# Nanobody substitutions against a Desulfarculus LysM protein

The target is a LysM peptidoglycan-binding domain-containing protein from Desulfarculus, possibly just one domain of it: MPTTYTVEKCDDLWSISAKPQIYNDPWLWCLLYNANKDKIKNPNKLKVGTVLTVPRGVSDADKADARKCSMKFPKYMPPKGAKRYCPPK

The starting binder is a nanobody (VHH): QVKLQQSGGGLVQPGGSLRLSCAASESISGFNATGWYRQAPGNQRELVATITSGGITVYADSVKGRFTISRDNAKNTVYLQMNNLEPGDTAVYYCNLYRIGRDNRGYNYWGQGTQVTVSS

The predicted pose of the binder on its target:
């Protein structure tokens, strides 16, 4: 399982967390946010090419805490109404 | 285009139960998350419950212990069992399917909405 992820066009933390090779669970996106705060000033605006650390070996208790964290941003769950940069192809 | 047909809902007394259904026009196993949201007049649409492709469930604190989300992949249907309903549960309930397309875009598909009214 990869320990890093390079942000691609149309990504946000929700979609990255949902990818099978990452967490297969969009509600764990706070794990990515908390591990990469130095690279992410606005979780709704990711710069393409940013290399994110992907925490592995996370306990069930820490996953539960991450999901609570992710729910504190209700306007972003799921990514409805959230502003995303995703230019036309 | 994925189409969602919601059913269930209606008027119920406090303490009662309802089961909401959301039938999809294609396999739900291909979606990263499926779930239920609700919106009462004057409020923003809020999360009620979701279930991930891996089977992990997430509930809003206000419904935890009273509502149960489930899915039947053979019928391409997501369910919300709502027990011990309270007047505060009155809202229009929307099902949602979310997936990342091959173009790396996130796609949300919404049902038409189902009114749930809890009133004595």
């Amino acid at each position: 399982m990869p320990t890093t992820y390079t942000v691609e066009k149309c990504d946000d933390l929700w979609s990255i967390s949902a990818k099978p090779q990452i967490y297969n669970d969009p509600w764990l996106w706070c794990l990515l946010y908390n591990a990469n705060k130095d690279k992410i000033k606005n979780p709704n605006k990711l710069k393409v090419g940013t290399v994110l650390t992907v925490p592995r070996g996370v306990s069930d208790a820490d996953k539960a805490d991450a999901r609570k964290c992710s729910m504190k941003f209700p306007k972003y769950m799921p990514p409805k109404g959230a502003k995303r940069y995703c230019p036309p192809k | 285009q994925v189409k969602l047909q919601q059913s269930g809902g209606g008027l119920v007394q406090p303490g009662g139960s309802l089961r909401l259904s959301c039938a999809a026009s294609e396999s739900i196993s291909g979606f990263n998350a499926t779930g239920w949201y609700r919106q009462a007049p004057g409020n923003q649409r809020e999360l009620v419950a979701t279930i991930t492709s891996g089977g992990i469930t997430v509930y809003a604190d206000s419904v935890k212990g009273r509502f149960t989300i489930s899915r039947d992949n053979a019928k391409n249907t997501v369910y919300l069992q709502m027990n011990n309903l309270e007047p505060g549960d009155t809202a229009v309930y929307y099902c949602n399917l979310y997936r990342i397309g091959r173009d790396n875009r996130g796609y949300n598909y919404w049902g038409q909405g189902t009114q749930v009214t809890v009133s004595s």

Numbering runs sequentially along each chain, without an antibody scheme. The target's site includes helical residues W14, S15, A18, R67 and M71 and loop residues such as C10, K19, N24, D25, W27 and C86. All three binder CDRs and part of the framework meet it.

Every structure and effect here is a model's prediction, untested by experiment. Each round makes one substitution in the current lead, the best design so far.

## 1. What does G54Y do in CDR2?

Predicted affinity falls. G54 only grazes target N24, and the tyrosine variant cannot be placed reliably. This loop may need glycine's flexibility or small size.

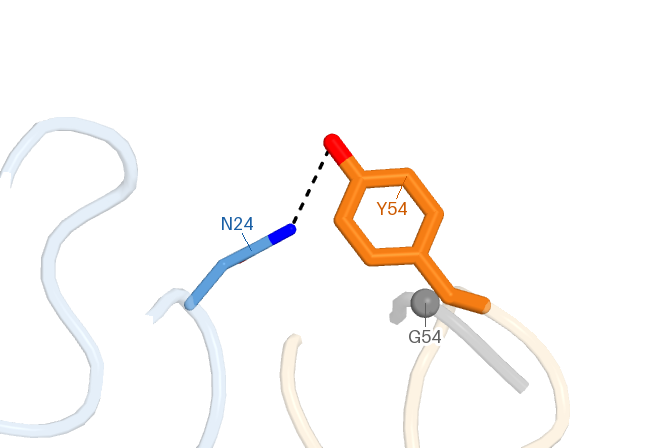
G54Y near target N24, with the old side chain gray, the new one orange and target residues blue. Dashes in these pictures mark polar contacts in a single prediction; the discussion ignores those that don't recur across predictions.

## 2. How does R105W fare in CDR3?

It ranks worse. R105 lies against target C10 and C86 and hydrogen-bonds to the P87 backbone. With tryptophan the binding mode is uncertain; a rigid ring may be unable to copy arginine's reach.

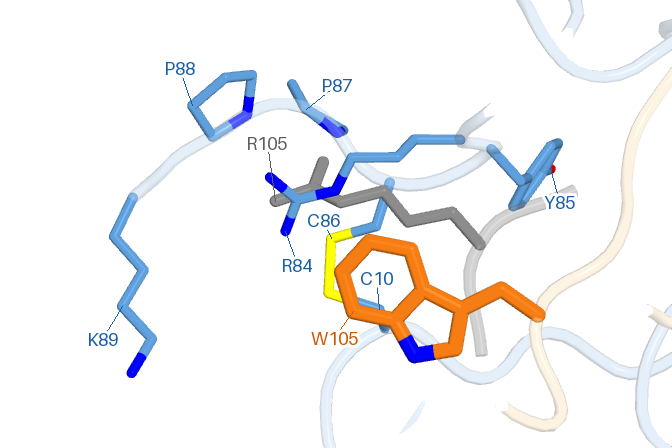
R105W with target C10, C86, P87 and their neighbors.

## 3. What follows from N32Y in CDR1?

The variant is predicted to bind more weakly. N32 hydrogen-bonds to the backbone of target A18, whereas tyrosine yields no dependable model, perhaps because it is too bulky.

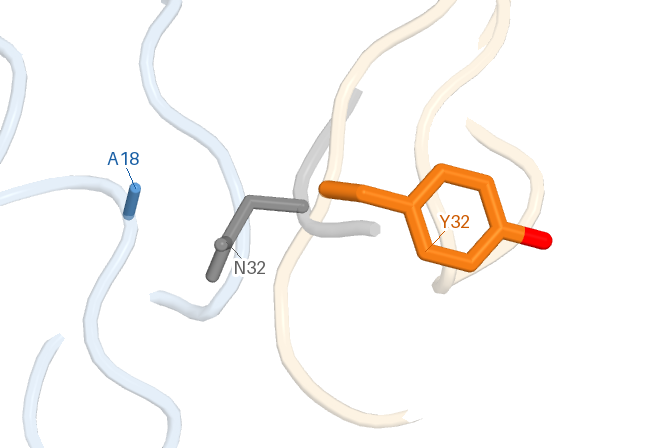
N32Y near target A18, with the variant overlaid on the earlier design's pose.

## 4. What is the effect of I56R in CDR2?

Computed binding goes down. I56 rests against target R67, and the variant's position is unresolved. Facing one arginine with another plausibly causes repulsion.

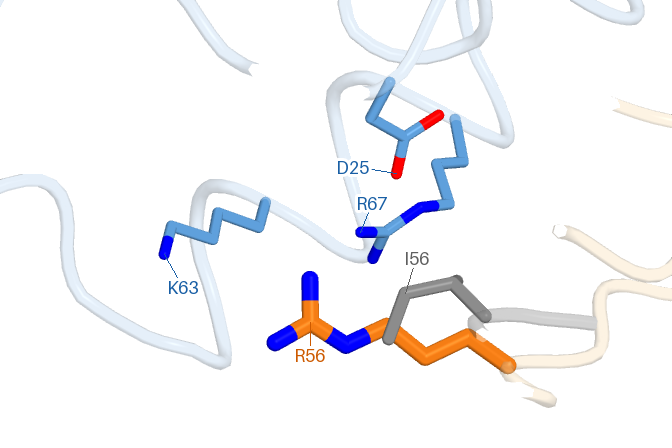
I56R with target D25, K63 and R67.

## 5. How does T52D in CDR2 compare?

It is computed to be unfavorable. T52 sits against target D25, so aspartate could bring negative charges together. That remains an inference, as no trustworthy arrangement emerges.

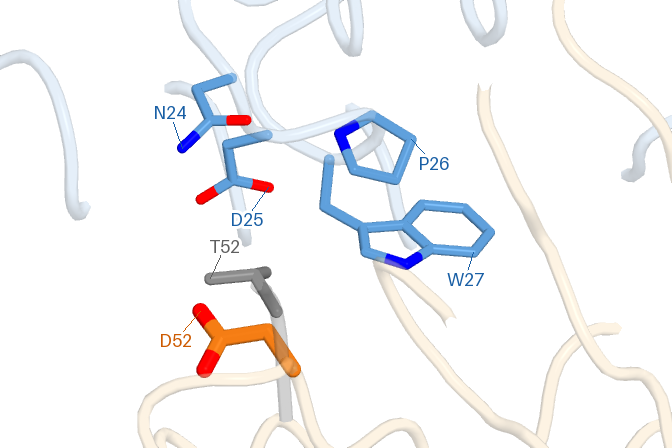
T52D with target N24, D25, P26 and W27.

## 6. What happens with N104D in CDR3?

Predicted affinity drops. N104 hydrogen-bonds to target D11, K19 and the K9 backbone. Aspartate cannot donate such bonds and may repel D11, though the variant's placement is too uncertain to tell. The starting design remains the current lead.

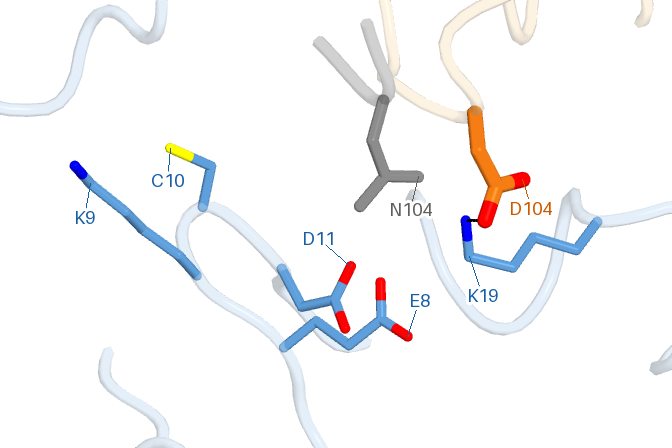
N104D with target E8, K9, C10, D11 and K19.

## 7. What does Y59F do in CDR2?

Predicted affinity rises, and Y59F enters the current lead. With or without its hydroxyl, the ring only brushes target M71. Binder R105 gains contact with target P88, but the local contacts do not explain the improvement.

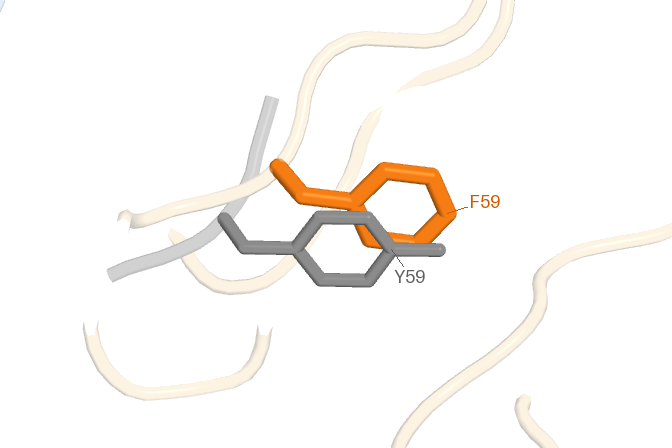
Y59F, with no target residue close enough to be drawn.

## 8. How does Y98F fare in CDR3?

This variant ranks worse. Y98 contacts target W14, and phenylalanine adds S15 and A18. Meanwhile, binder N104 trades its hydrogen bonds to target K9, D11 and K19 for one from its own backbone to K19. That rearrangement may outweigh the added packing.

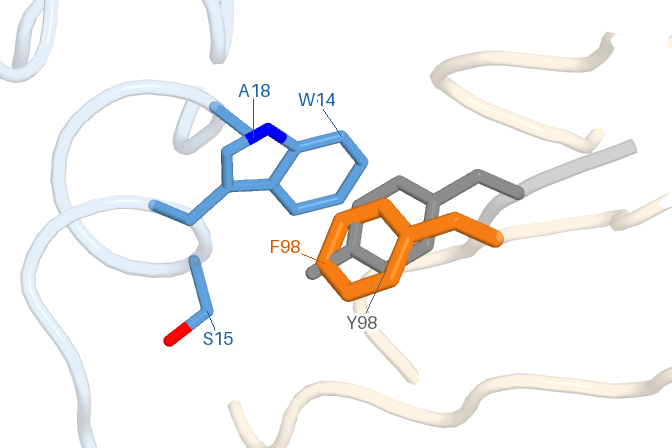
Y98F with target W14, S15 and A18.

## 9. What comes of V58I in CDR2?

Computed binding goes down. Isoleucine meets the same target residues as valine, W27 and R67. Binder T50 loses its hydrogen bond to W27, and binder N104 loses those to K9 and D11. Binder Y98 gains target P26 and the N104 backbone bonds to K19, leaving the cause unclear.

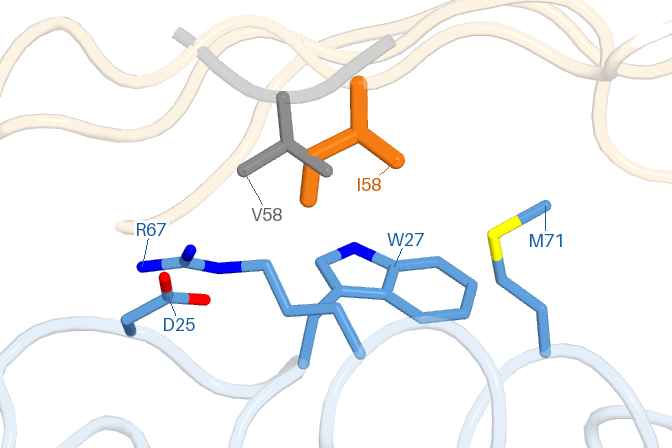
V58I with target D25, W27, R67 and M71.

## 10. What is the effect of N32Q in CDR1?

The design is predicted to bind more tightly and becomes the current lead. In the Y59F design, N32 merely skims target A18 and P20. Glutamine, one carbon longer, nestles against A18 and N24 and hydrogen-bonds to N24, suggesting that reach matters.

Binder I56 and Y98 gain contact with target R67 and A18, respectively. Binder N104 swaps its bonds to K9, D11 and K19 for one to target E8, so those earlier bonds appear dispensable.

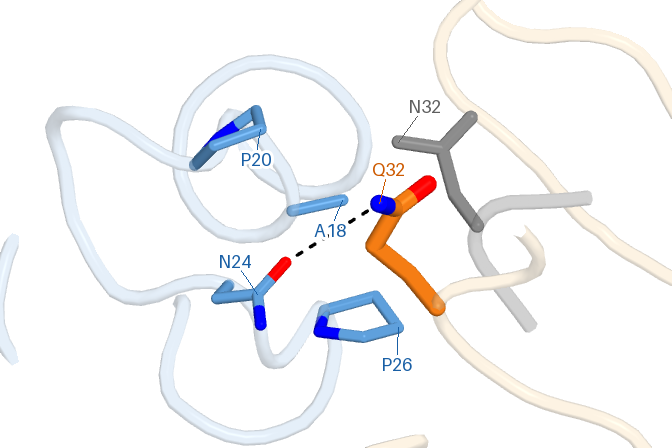
N32Q with target A18, P20, N24 and P26.

## 11. How does Q32L compare?

Predicted affinity falls sharply, and the complex cannot be modelled with confidence. Leucine lacks the amide that bonds to target N24. Taken with the tyrosine and asparagine results, this suggests a need for a long, slender, polar side chain.

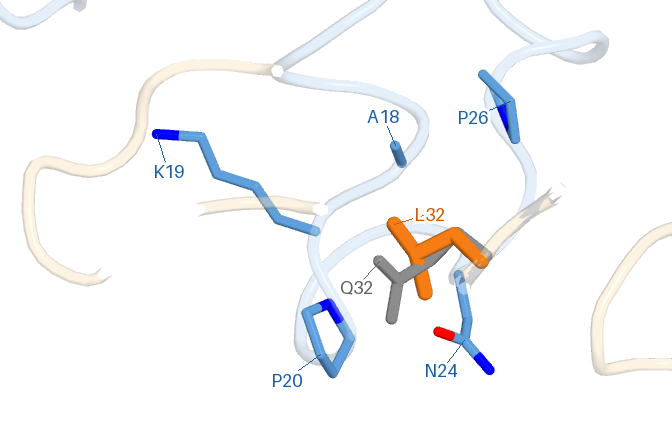
Q32L, overlaid on the earlier design's pose, with target A18, K19, P20, N24 and P26.

## 12. What happens with I100A in CDR3?

It ranks far worse. I100 fits against target S15, A18 and K19, while alanine makes only faint contact with A18, K19 and P20. Binder N104 exchanges packing for a hydrogen bond at K19, and binder R105 leaves target C10. Lost nonpolar bulk is the likely cause.

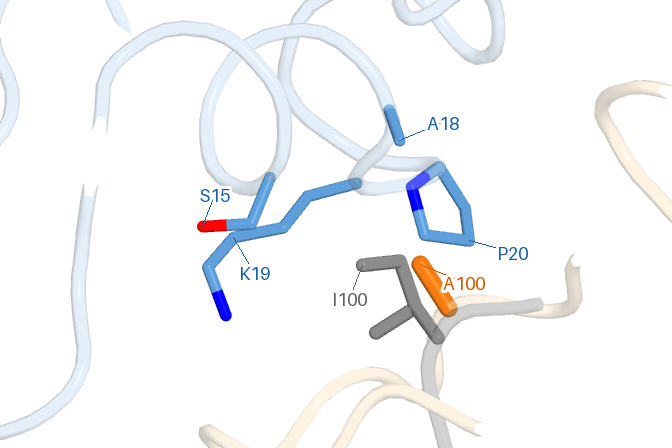
I100A with target S15, A18, K19 and P20.

## 13. What does S53L do in CDR2?

Computed binding is about the same, so the current lead stays. Serine's hydrogen bond to target N24 gives way to a glancing contact, and binder R105 loses target C10. Neither interaction seems essential.

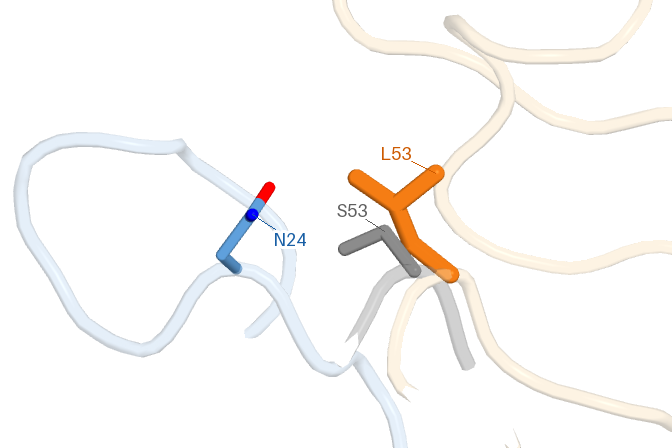
S53L beside target N24.

## 14. What follows from I100V?

The variant is predicted to bind more weakly. Valine keeps target A18 and K19 and adds P20, but misses S15. Binder N104 shifts its hydrogen bond from target E8 to Q21, and binder R105 loses target C10. The penalty is milder than alanine's, consistent with a spot that rewards filling.

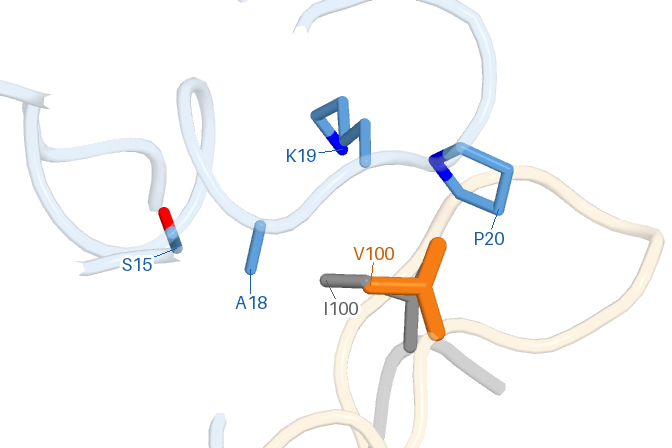
I100V with target S15, A18, K19 and P20.

## 15. How does Y109F fare in CDR3?

Predicted affinity is essentially unchanged. Neither ring touches the target consistently, so the hydroxyl probably contributes little. The current lead keeps Y109.

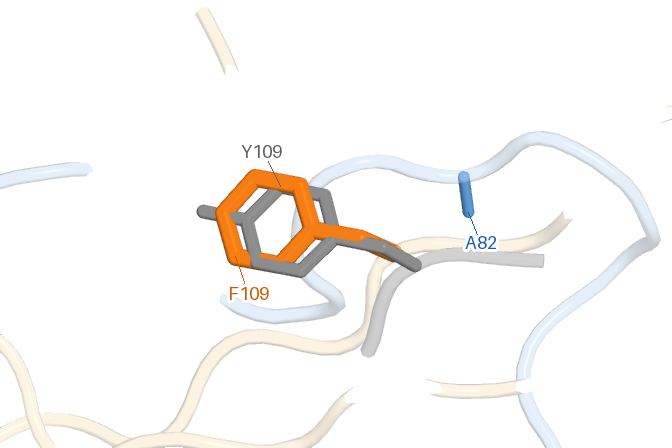
Y109F near target A82.

## 16. What does V58I do with Q32 present?

It is computed to be favorable and joins the current lead. Here valine contacts target W27 and M71, and isoleucine spans both plus R67. Binder T52 gains target D25, and binder S53 bonds to the N24 backbone.

Binder T50 again loses its bond to W27, so that loss alone cannot explain round 9. The backgrounds differ only by N32Q, which may seat the binder so that the extra carbon becomes useful.

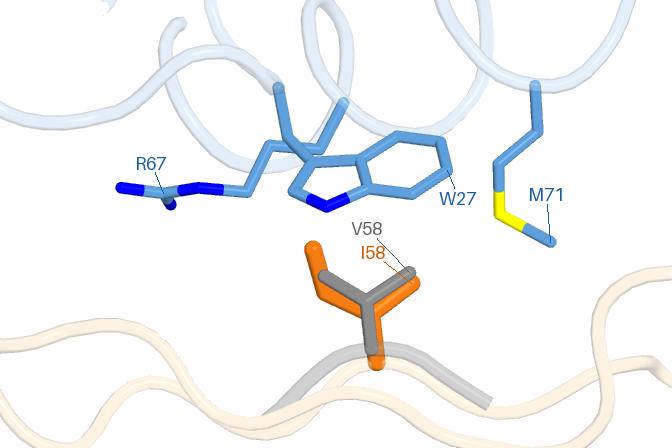
V58I with target W27, R67 and M71.

## 17. What comes of T52Y?

Computed binding goes down steeply. Threonine lies against target D25, while the tyrosine variant has no reliable placement. Given the aspartate result too, this position seems to suit a small, uncharged residue.

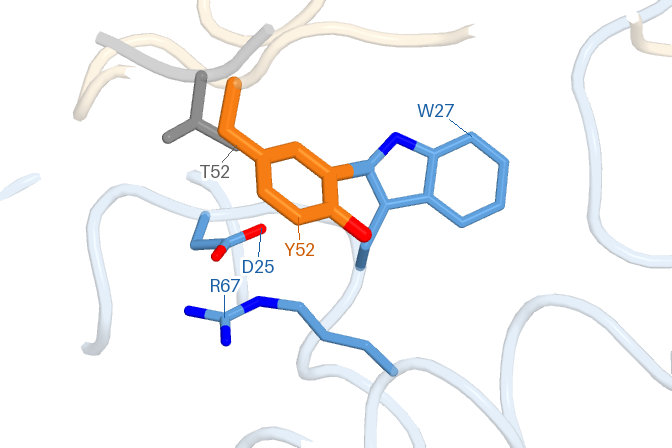
T52Y with target D25, W27 and R67.

## 18. What does Y98F do alongside Q32 and I58?

It ranks about level and is not carried forward. Phenylalanine keeps tyrosine's contacts with target W14, A18 and P26 and adds S15. However, binder S53 loses its bond to the N24 backbone, and binder R45 approaches the like-charged target K80. These effects may cancel.

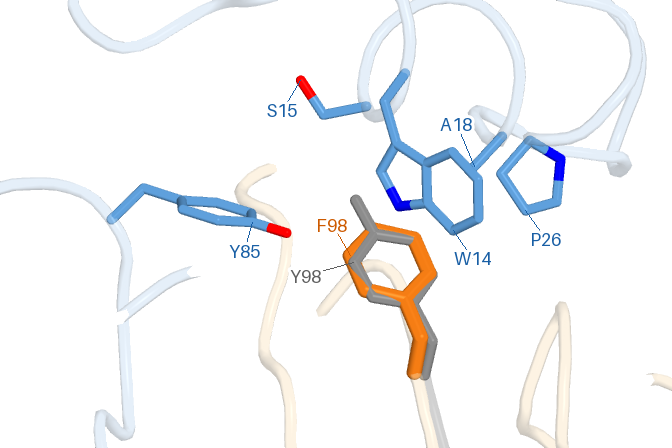
Y98F with target W14, S15, A18, P26 and Y85.

## The best design and what the target wants

The best design, from round 16, combines Y59F, N32Q and V58I: QVKLQQSGGGLVQPGGSLRLSCAASESISGFQATGWYRQAPGNQRELVATITSGGITIFADSVKGRFTISRDNAKNTVYLQMNNLEPGDTAVYYCNLYRIGRDNRGYNYWGQGTQVTVSS

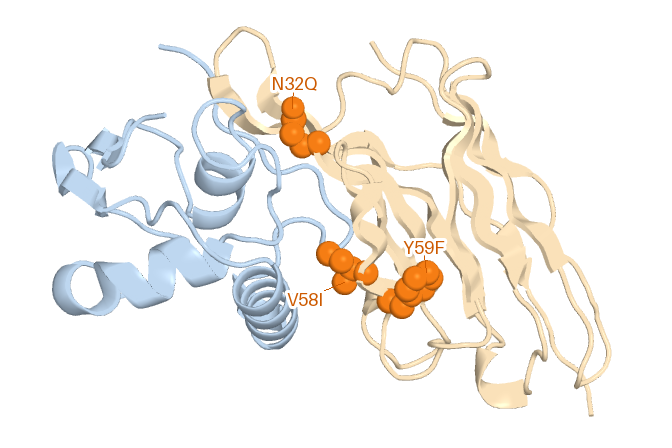
The whole final complex, with the target pale blue, the binder pale orange and side chains that differ from the start as orange spheres.

This design ranks far better than the start, with moderate confidence in its predicted interface.

The predictions favor glutamine at binder position 32 to reach target N24, and isoleucine at 100 against target S15, A18 and K19. With Q32 present, they favor isoleucine at 58 across target W27, R67 and M71, a patch shared with binder L47, T50 and I56. Phenylalanine is preferred at 59, for unclear reasons.

They also favor keeping binder G54, T52 beside target D25, N104 by target K19, and R105 along target C10, C86 and P87. Either aromatic tried at 98 suits target W14 in the final background, while 53 and 109 tolerate the changes tried.

The models disfavor large rings at binder positions 32, 52, 54 and 105, leucine at 32, and smaller side chains at 100. They likewise disfavor charges that match a target neighbor: arginine at 56 near R67, and aspartate at 52 or 104 near D25 or D11.